The binder covers a largely helical surface of a tetratricopeptide repeat protein from an unclassified Candidatus Omnitrophota bacterium, where exposed phenylalanines and leucines lie among acidic side chains. The structures and binding effects described here come from computation, not from experiment.

Target sequence: MTREETRDFEILFFERLVKENPNYIDALILLAEVYTKNGLYEKGLQIDKRLAKLKTEDPIVHYNLACSFALVGEKDEAIVALKKAIEFGYTDFEHLKQDQDFKALRDDPRFQSLLLGKLRKSPRRN

Starting binder, a nanobody: DVQLVESGGGLVNPGGSLRLSCAASGRTPSNRIMGWFRQAPGKEREFVVAILWIGNRDDAVSLEGRFTISRDNAKNTVYLQINSLRPEDTAVYYCASRGFSFSSNRPVKFGSDYWGQGTLVTVSS

Co-folded model of the target and the binder:
């Protein structure tokens, strides 16, 4: 029995679990992850879009949606989702900087600005 | 490591029932999927039933209603109940397990896949 056959099992299992339980957040998260690690990026994106509708202010959900947009090459949408993740409280910028899902955005000025940008403060004198 | 050992296979009459066991040992994660697959001679392996558990919640998905899965956490064992056995149920049945975790700073991480050696079920014709 091979690892490729095991990957097919996970897709089958989680697709059926989500079909029977369409609003089960943990099952949706697992299905999106299984799609993504098997290179099924468009399918993963569709699940991450569903998660963002169900968990509208969850910073991790919006972060993962940004990853999915980046993986399918939708740079504009990836930046929008990433801004929402930060707006809703995502703070792990070291992870964001190292995350290979954003490889295609490394040279995008909007992405670089998000890594550098916190709210700008006027210089302060003490 | 996780080790999986199936048992309970054998020869059964059509219409009968059989209960397979899968005992897990080693470092078993608390969040995991465990399931059963089967492979008949000359055929591809197919999914039969699995159970997902996260914390105190569990959810099962089966190929057909004739297959049910249950667990005994004290024995670290899952069971496959096969009812209304048919000759086409003749196969080697494999137990499989995969752990996972949620991380606040990362996507879900899946652990290694573990498989048992299989147990043969033969339904007489």
């Amino acid at each position: 029995m091979t690892r490729e056959e095991t990957r097919d099992f996970e897709i089958l299992f989680f697709e059926r679990l989500v079909k029977e339980n369409p609003n089960y957040i943990d099952a949706l998260i697992l299905l999106a992850e299984v799609y993504t690690k098997n290179g099924l990026y468009e399918k993963g994106l569709q699940i991450d879009k569903r998660l963002a509708k169900l968990k509208t202010e969850d910073p991790i959900v919006h972060y993962n949606l940004a990853c999915s947009f980046a993986l399918v090459g939708e740079k504009d949408e990836a930046i929008v989702a990433l801004k929402k993740a930060i707006e809703f409280g995502y703070t792990d910028f070291e992870h964001l900087k190292q995350d290979q899902d954003f490889k295609a955005l490394r040279d995008d000025p909007r992405f670089q600005s998000l890594l550098l940008g916190k709210l700008r403060k006027s210089p302060r004198r003490n | 490591d996780v080790q999986l050992v199936e048992s309970g296979g054998g020869l059964v009459n059509p219409g009968g029932s059989l209960r397979l066991s899968c005992a897990a040992s080693g470092r078993t994660p608390s969040n995991r999927i465990m399931g059963w697959f089967r492979q008949a001679p000359g055929k591809e392996r197919e999914f039969v039933v699995a159970i997902l558990w996260i914390g105190n919640r569990d959810d099962a998905v089966s190929l057909e209603g004739r297959f049910t899965i249950s667990r005994d956490n004290a024995k670290n064992t899952v069971y496959l109940q096969i009812n209304s056995l048919r000759p086409e149920d003749t196969a080697v049945y494999y137990c499989a397990s995969r752990g996972f975790s949620f991380s606040s700073n990362r996507p879900v991480k899946f652990g290694s896949d573990y498989w048992g050696q299989g147990t043969l079920v033969t339904v007489s014709s």

Residues are numbered sequentially along each chain, not by an antibody scheme. Every change is in the binder, and each mutant is made from and compared with the baseline, the best design so far.

## Positions 32 and 110

Arg32 in CDR1 has no steady contact, while Phe110 in CDR3 lies against target Phe14, Leu30, Glu33, Val34 and Lys37. Do R32S and F110W damage the interface?

No, they likely benefit binding, and both enter the baseline. Ser32 makes no steady contact either, and Trp110 rests on target Phe14 and Leu30. The larger ring may suit that hydrophobic patch, but neither change can be credited alone.

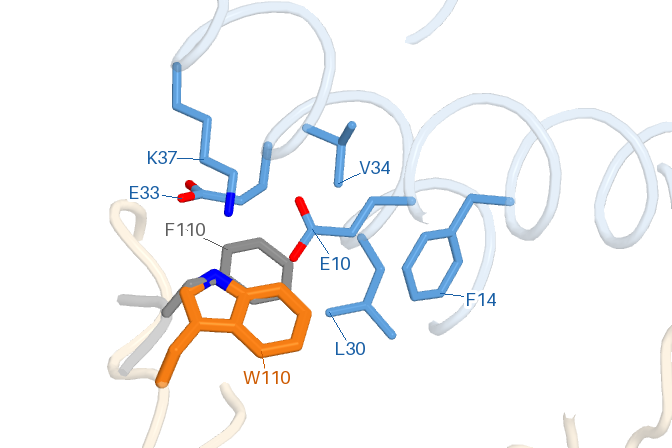
F110W near target Phe14, Leu30, Glu33 and Val34, with the old side chain gray, the new one orange and target residues blue. In every panel, a dashed line is a polar contact in that particular model; only those that persist from model to model count as bonds in the text.

## Position 57

Arg57 in CDR2 hydrogen-bonds to target Asn21 and leans on Tyr24. Would R57V disrupt binding?

Yes, predicted binding weakens. Valine only grazes target Tyr24, and is probably too short and nonpolar to replace arginine at this loop.

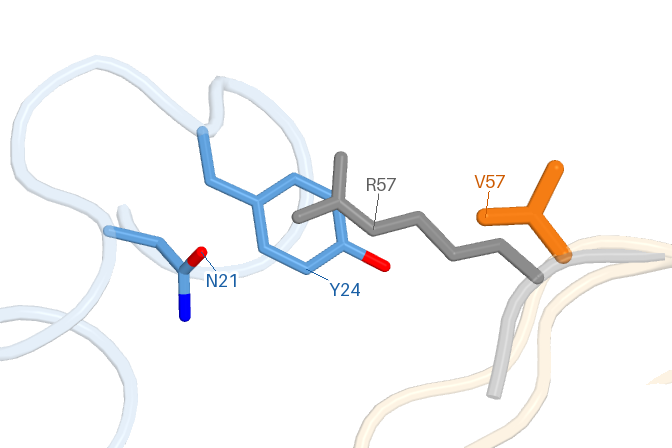
R57V beside target Asn21 and Tyr24.

## Position 113

Asp113 in CDR3 has no lasting contact in the baseline. Does D113Y give the target a stronger partner?

Yes, a stronger one is predicted, and Tyr113 is kept. It lies against target Met1 and Thr6 and hydrogen-bonds to Glu10. Tyrosine plausibly offers both a packing surface and a donor for a carboxylate that aspartate would repel.

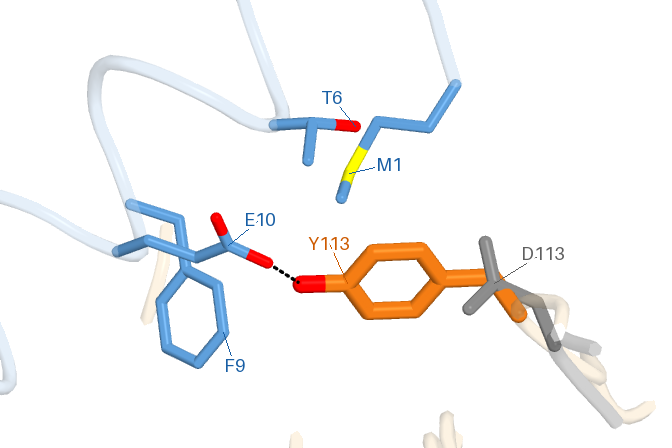
D113Y with target Met1, Thr6, Phe9 and Glu10.

## Positions 50 and 51

In CDR2, Ala50 sits against target Phe9 and Phe13, and Ile51 just brushes Phe13. Do A50P and I51V improve binding?

No, the mutant is predicted to bind far worse. Pro50 touches target Phe13 and Arg16 but loses Phe9, while Val51 remains marginal. Proline may distort the strand facing these rings, though its effect is not isolated.

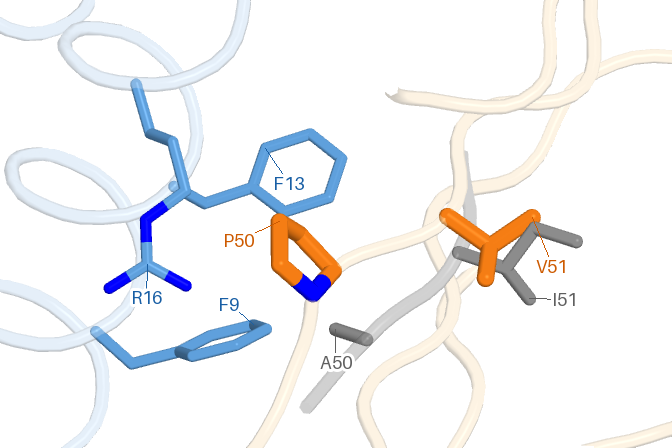
A50P and I51V near target Phe9, Phe13 and Arg16.

## Positions 59, 100 and 107

Asp59 in CDR2 touches target Leu17. In CDR3, Phe100 covers target Leu30 and Pro107 skims Glu33. Are D59I, F100G and P107H neutral together?

No, they are predicted to be very detrimental. Ile59 adds target Tyr24 and His107 hydrogen-bonds to target His95, but Gly100 has no steady contact. Binder Val108 also leaves target Leu30, so uncovering that leucine is one plausible cause.

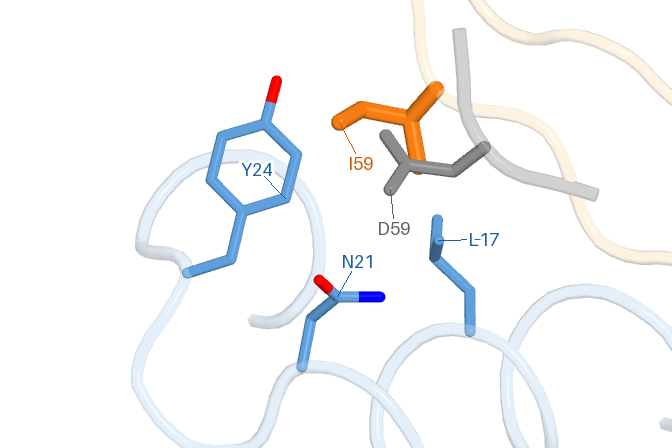
D59I with target Leu17, Asn21 and Tyr24.

## Position 98

Arg98 in CDR3 forms a salt bridge with target Glu10, close to the like-charged Lys37. Does R98K harm the interface?

No, binding likely holds, and the baseline stays. Lysine keeps both the bridge and the awkward neighbor, suggesting that either positive side chain serves.

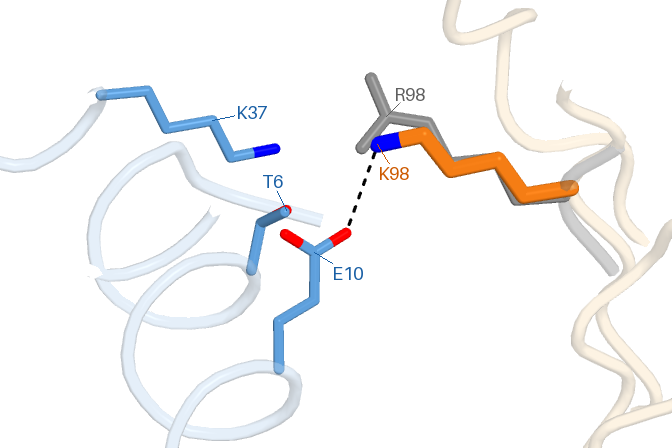
R98K with target Glu10 and Lys37.

## Positions 100 and 104

In CDR3, Phe100 rests on target Leu30 and Ser104 hardly reaches Ile60. Would F100L and S104G disrupt binding?

No, predicted binding looks undisturbed, and neither is adopted. Leu100 still covers target Leu30, while Gly104 brushes Asp26 and Ile29. Position 100 seems to need hydrophobic bulk more than an aromatic ring.

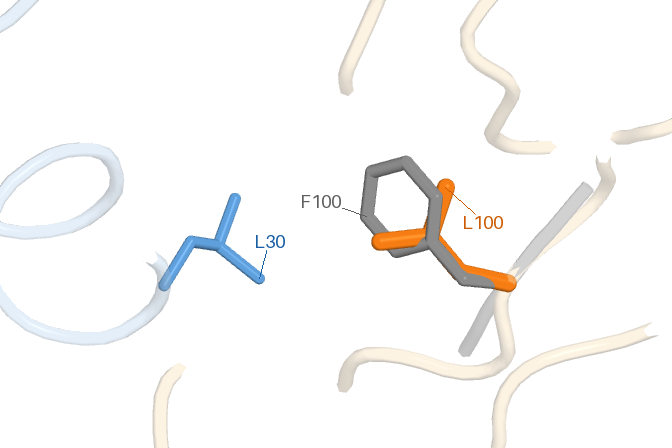
F100L against target Leu30.

## Positions 50, 107 and 113

Binder Ala50 meets target Phe9 and Phe13, Pro107 skims Glu33, and Tyr113 engages Met1, Thr6 and Glu10. Do A50I, P107Y and Y113I make a stronger partner?

No, a much weaker one is predicted. Ile50 keeps only target Phe13, Tyr107 stays marginal, and Ile113 keeps only Thr6. Binder Phe47 also loses target Phe9. Crowding at position 50 and the missing hydrogen bond to target Glu10 could both contribute.

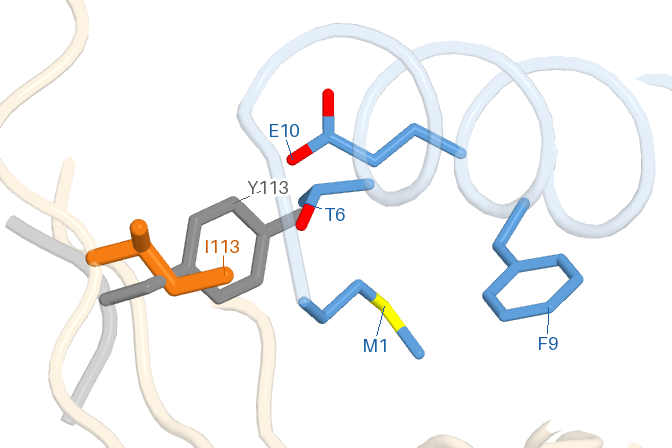
Y113I with target Met1, Thr6, Phe9 and Glu10.

## Position 54

Ile54 in CDR2 lies against target Asp26. Does I54F make the binder bind better?

No, computed binding falls sharply. Phenylalanine still touches target Asp26, while binder Arg57 switches its hydrogen bond from target Asn21 to Tyr24. The contacts do not explain so large a loss.

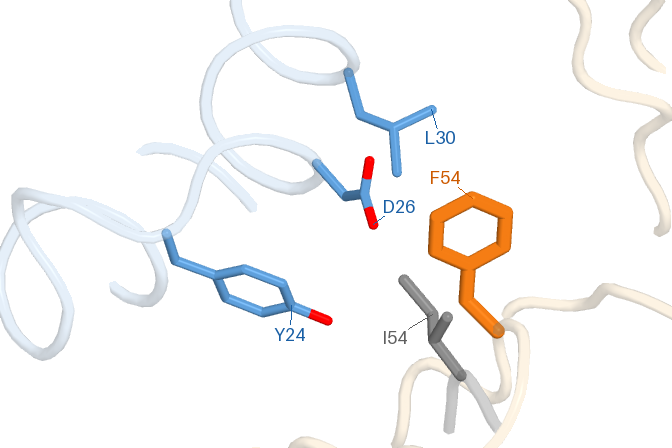
I54F near target Tyr24, Asp26 and Leu30.

## Position 105

Asn105 in CDR3 only grazes target Ile60. Is N105P neutral for binding?

Yes, it is predicted to be neutral and is not adopted here. Proline nestles against target Ile60, Tyr63 and His95, but binder Val108 loses its hold on target Leu30 and Glu33. The gain and loss may cancel.

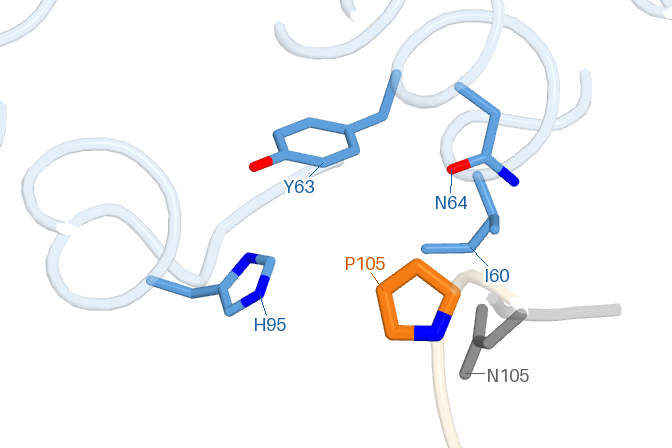
N105P with target Ile60, Tyr63 and His95.

## Position 113

Binder Tyr113 touches target Met1 and Thr6 and hydrogen-bonds to Glu10. Does Y113Q damage the interface?

Yes, binding likely suffers. Glutamine scarcely reaches target Met1 and Thr6 and makes no bond to Glu10, so polarity without the ring's size appears insufficient.

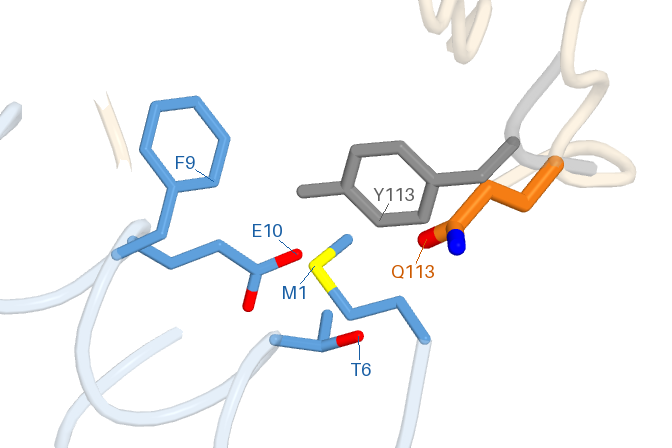
Y113Q with target Met1, Thr6 and Glu10.

## Positions 110 and 113

Binder Trp110 now covers target Phe14, Leu30, Glu33 and Val34, while Tyr113 engages Met1, Thr6 and Glu10. Would W110F and Y113M disrupt binding?

Yes, predicted binding declines. Phe110 gains target Lys37 but loses Phe14, and Met113 touches only Phe9. Either the smaller ring or the lost hydroxyl could be responsible.

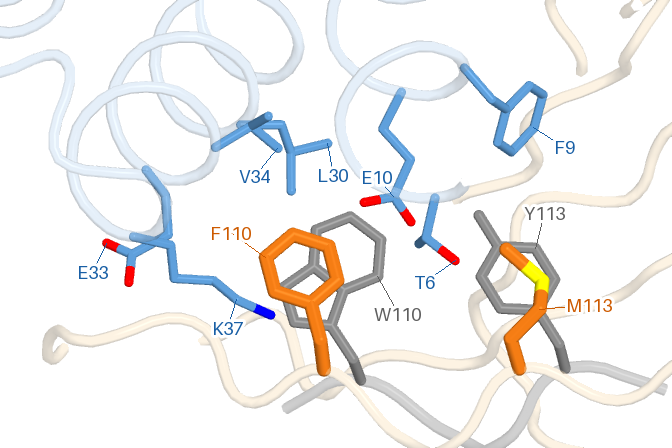
W110F and Y113M near target Phe9, Glu10, Leu30 and Lys37.

## Positions 53, 98 and 105

Trp53 in CDR2 has no steady contact, binder Arg98 pairs with target Glu10, and Asn105 grazes Ile60. Do W53L, R98K and N105P give the target a stronger partner?

Yes, a stronger one is predicted, and all three join the baseline. Leu53 makes no steady contact, Lys98 keeps the salt bridge, and Pro105 meets target Ile60, Tyr63 and His95. R98K and N105P each looked neutral alone, so the gain may come indirectly from W53L or from the combination.

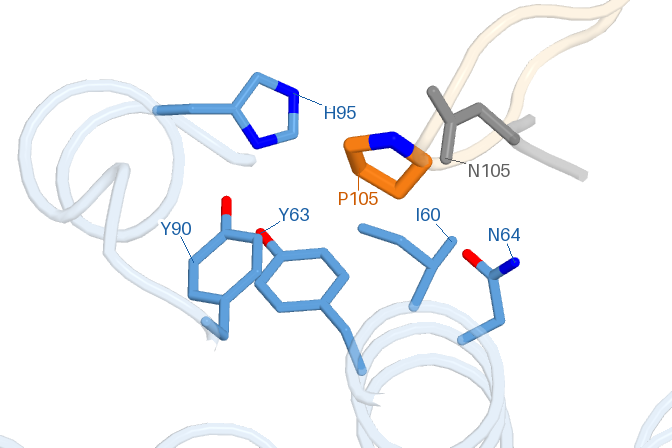
N105P among target Ile60, Tyr63, Asn64 and His95.

## Positions 105 and 109

In CDR3, Pro105 rests on target Ile60, Tyr63 and His95, while Lys109 has no lasting contact. Do P105N and K109E improve binding?

No, the mutant is expected to bind worse. Asn105 retains only target Ile60, and binder Arg106 loses a backbone hydrogen bond to target Asn64. Proline may steady this version of the loop, but Glu109, despite making no steady contact, also adds negative charge toward an acidic surface.

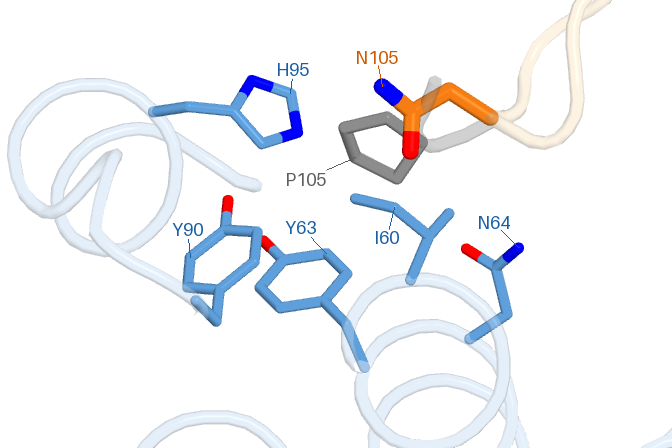
P105N near target Ile60, Tyr63, Asn64 and His95.

## Position 113

Binder Tyr113 now lies across target Met1, Thr6 and Phe9 and hydrogen-bonds to Glu10. Is Y113S a neutral change?

No, it is predicted to be strongly detrimental. Serine merely brushes target Thr6. Its hydroxyl presumably cannot reach Glu10, and nothing replaces the ring's packing.

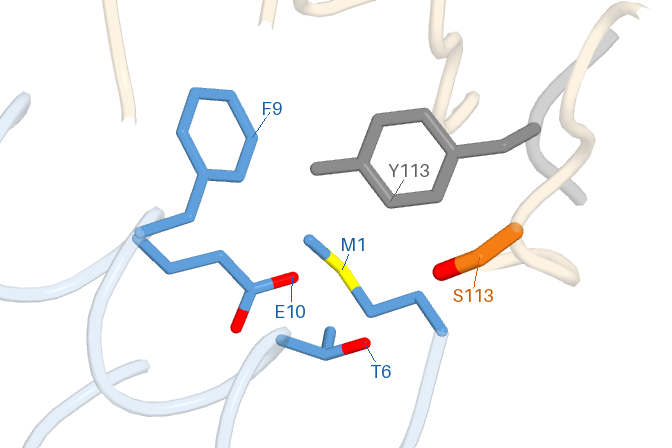
Y113S with target Met1, Thr6, Phe9 and Glu10.

## Positions 54 and 105

Binder Ile54 touches target Asp26, and Pro105 meets Ile60, Tyr63 and His95. Do I54R and P105V damage the interface?

Yes, binding likely suffers. Arg54 gains a salt bridge with target Asp26, but Val105 keeps only His95, and backbone hydrogen bonds from CDR3 to target Asn64 and Glu33 disappear. The new bridge apparently fails to compensate, though either change may be at fault.

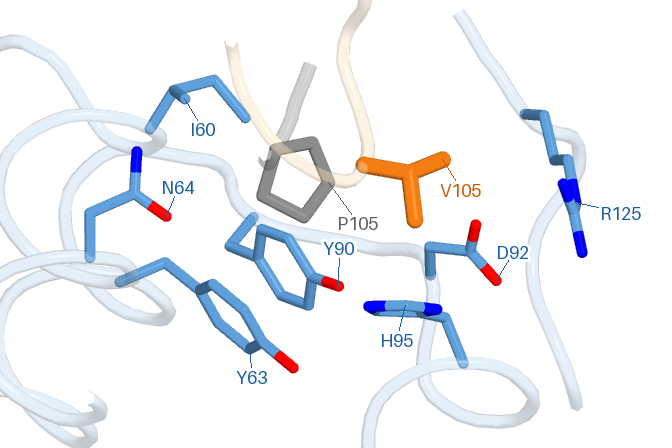
P105V near target Ile60, Tyr63 and His95.

## The resulting design

The best design carries R32S, W53L, R98K, N105P, F110W and D113Y. It is predicted to bind far better than the starting nanobody, with a confidently modelled interface.

Final sequence: DVQLVESGGGLVNPGGSLRLSCAASGRTPSNSIMGWFRQAPGKEREFVVAILLIGNRDDAVSLEGRFTISRDNAKNTVYLQINSLRPEDTAVYYCASKGFSFSSPRPVKWGSYYWGQGTLVTVSS

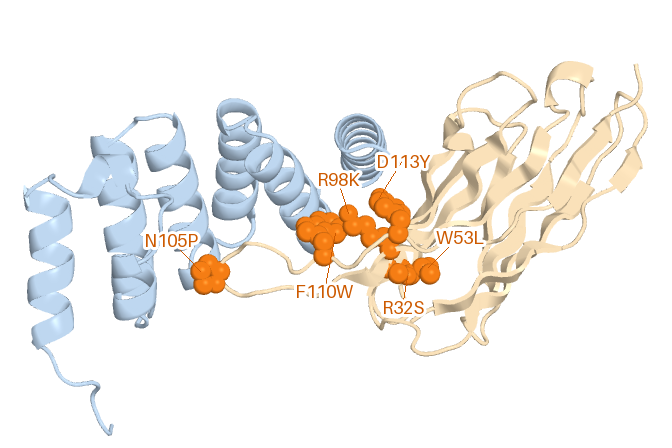
The final complex, with the target pale blue, the binder pale orange and side chains that differ from the start as orange spheres.

## What this target wants

The predictions favor hydrophobic cover for target Phe9, Phe13, Phe14 and Leu30. Binder Ile33, Phe37, Phe47, Ala50 and Leu52 supply much of it, joined by Trp110 and by phenylalanine or leucine at position 100. The clearest preference is for tyrosine at binder position 113, packing against the target's first helix and hydrogen-bonding to Glu10. Arginine or lysine at position 98 pairs with that same glutamate.

At the edges, the predictions favor binder Ile54 by target Asp26, Arg57 by target Tyr24 and, alongside Leu53 and Lys98, Pro105 against target Ile60, Tyr63 and His95. They disfavor replacing binder Tyr113, valine at 57 and phenylalanine at 54. Proline or isoleucine at 50 and glycine at 100 are also suspect, although each appears only together with other changes.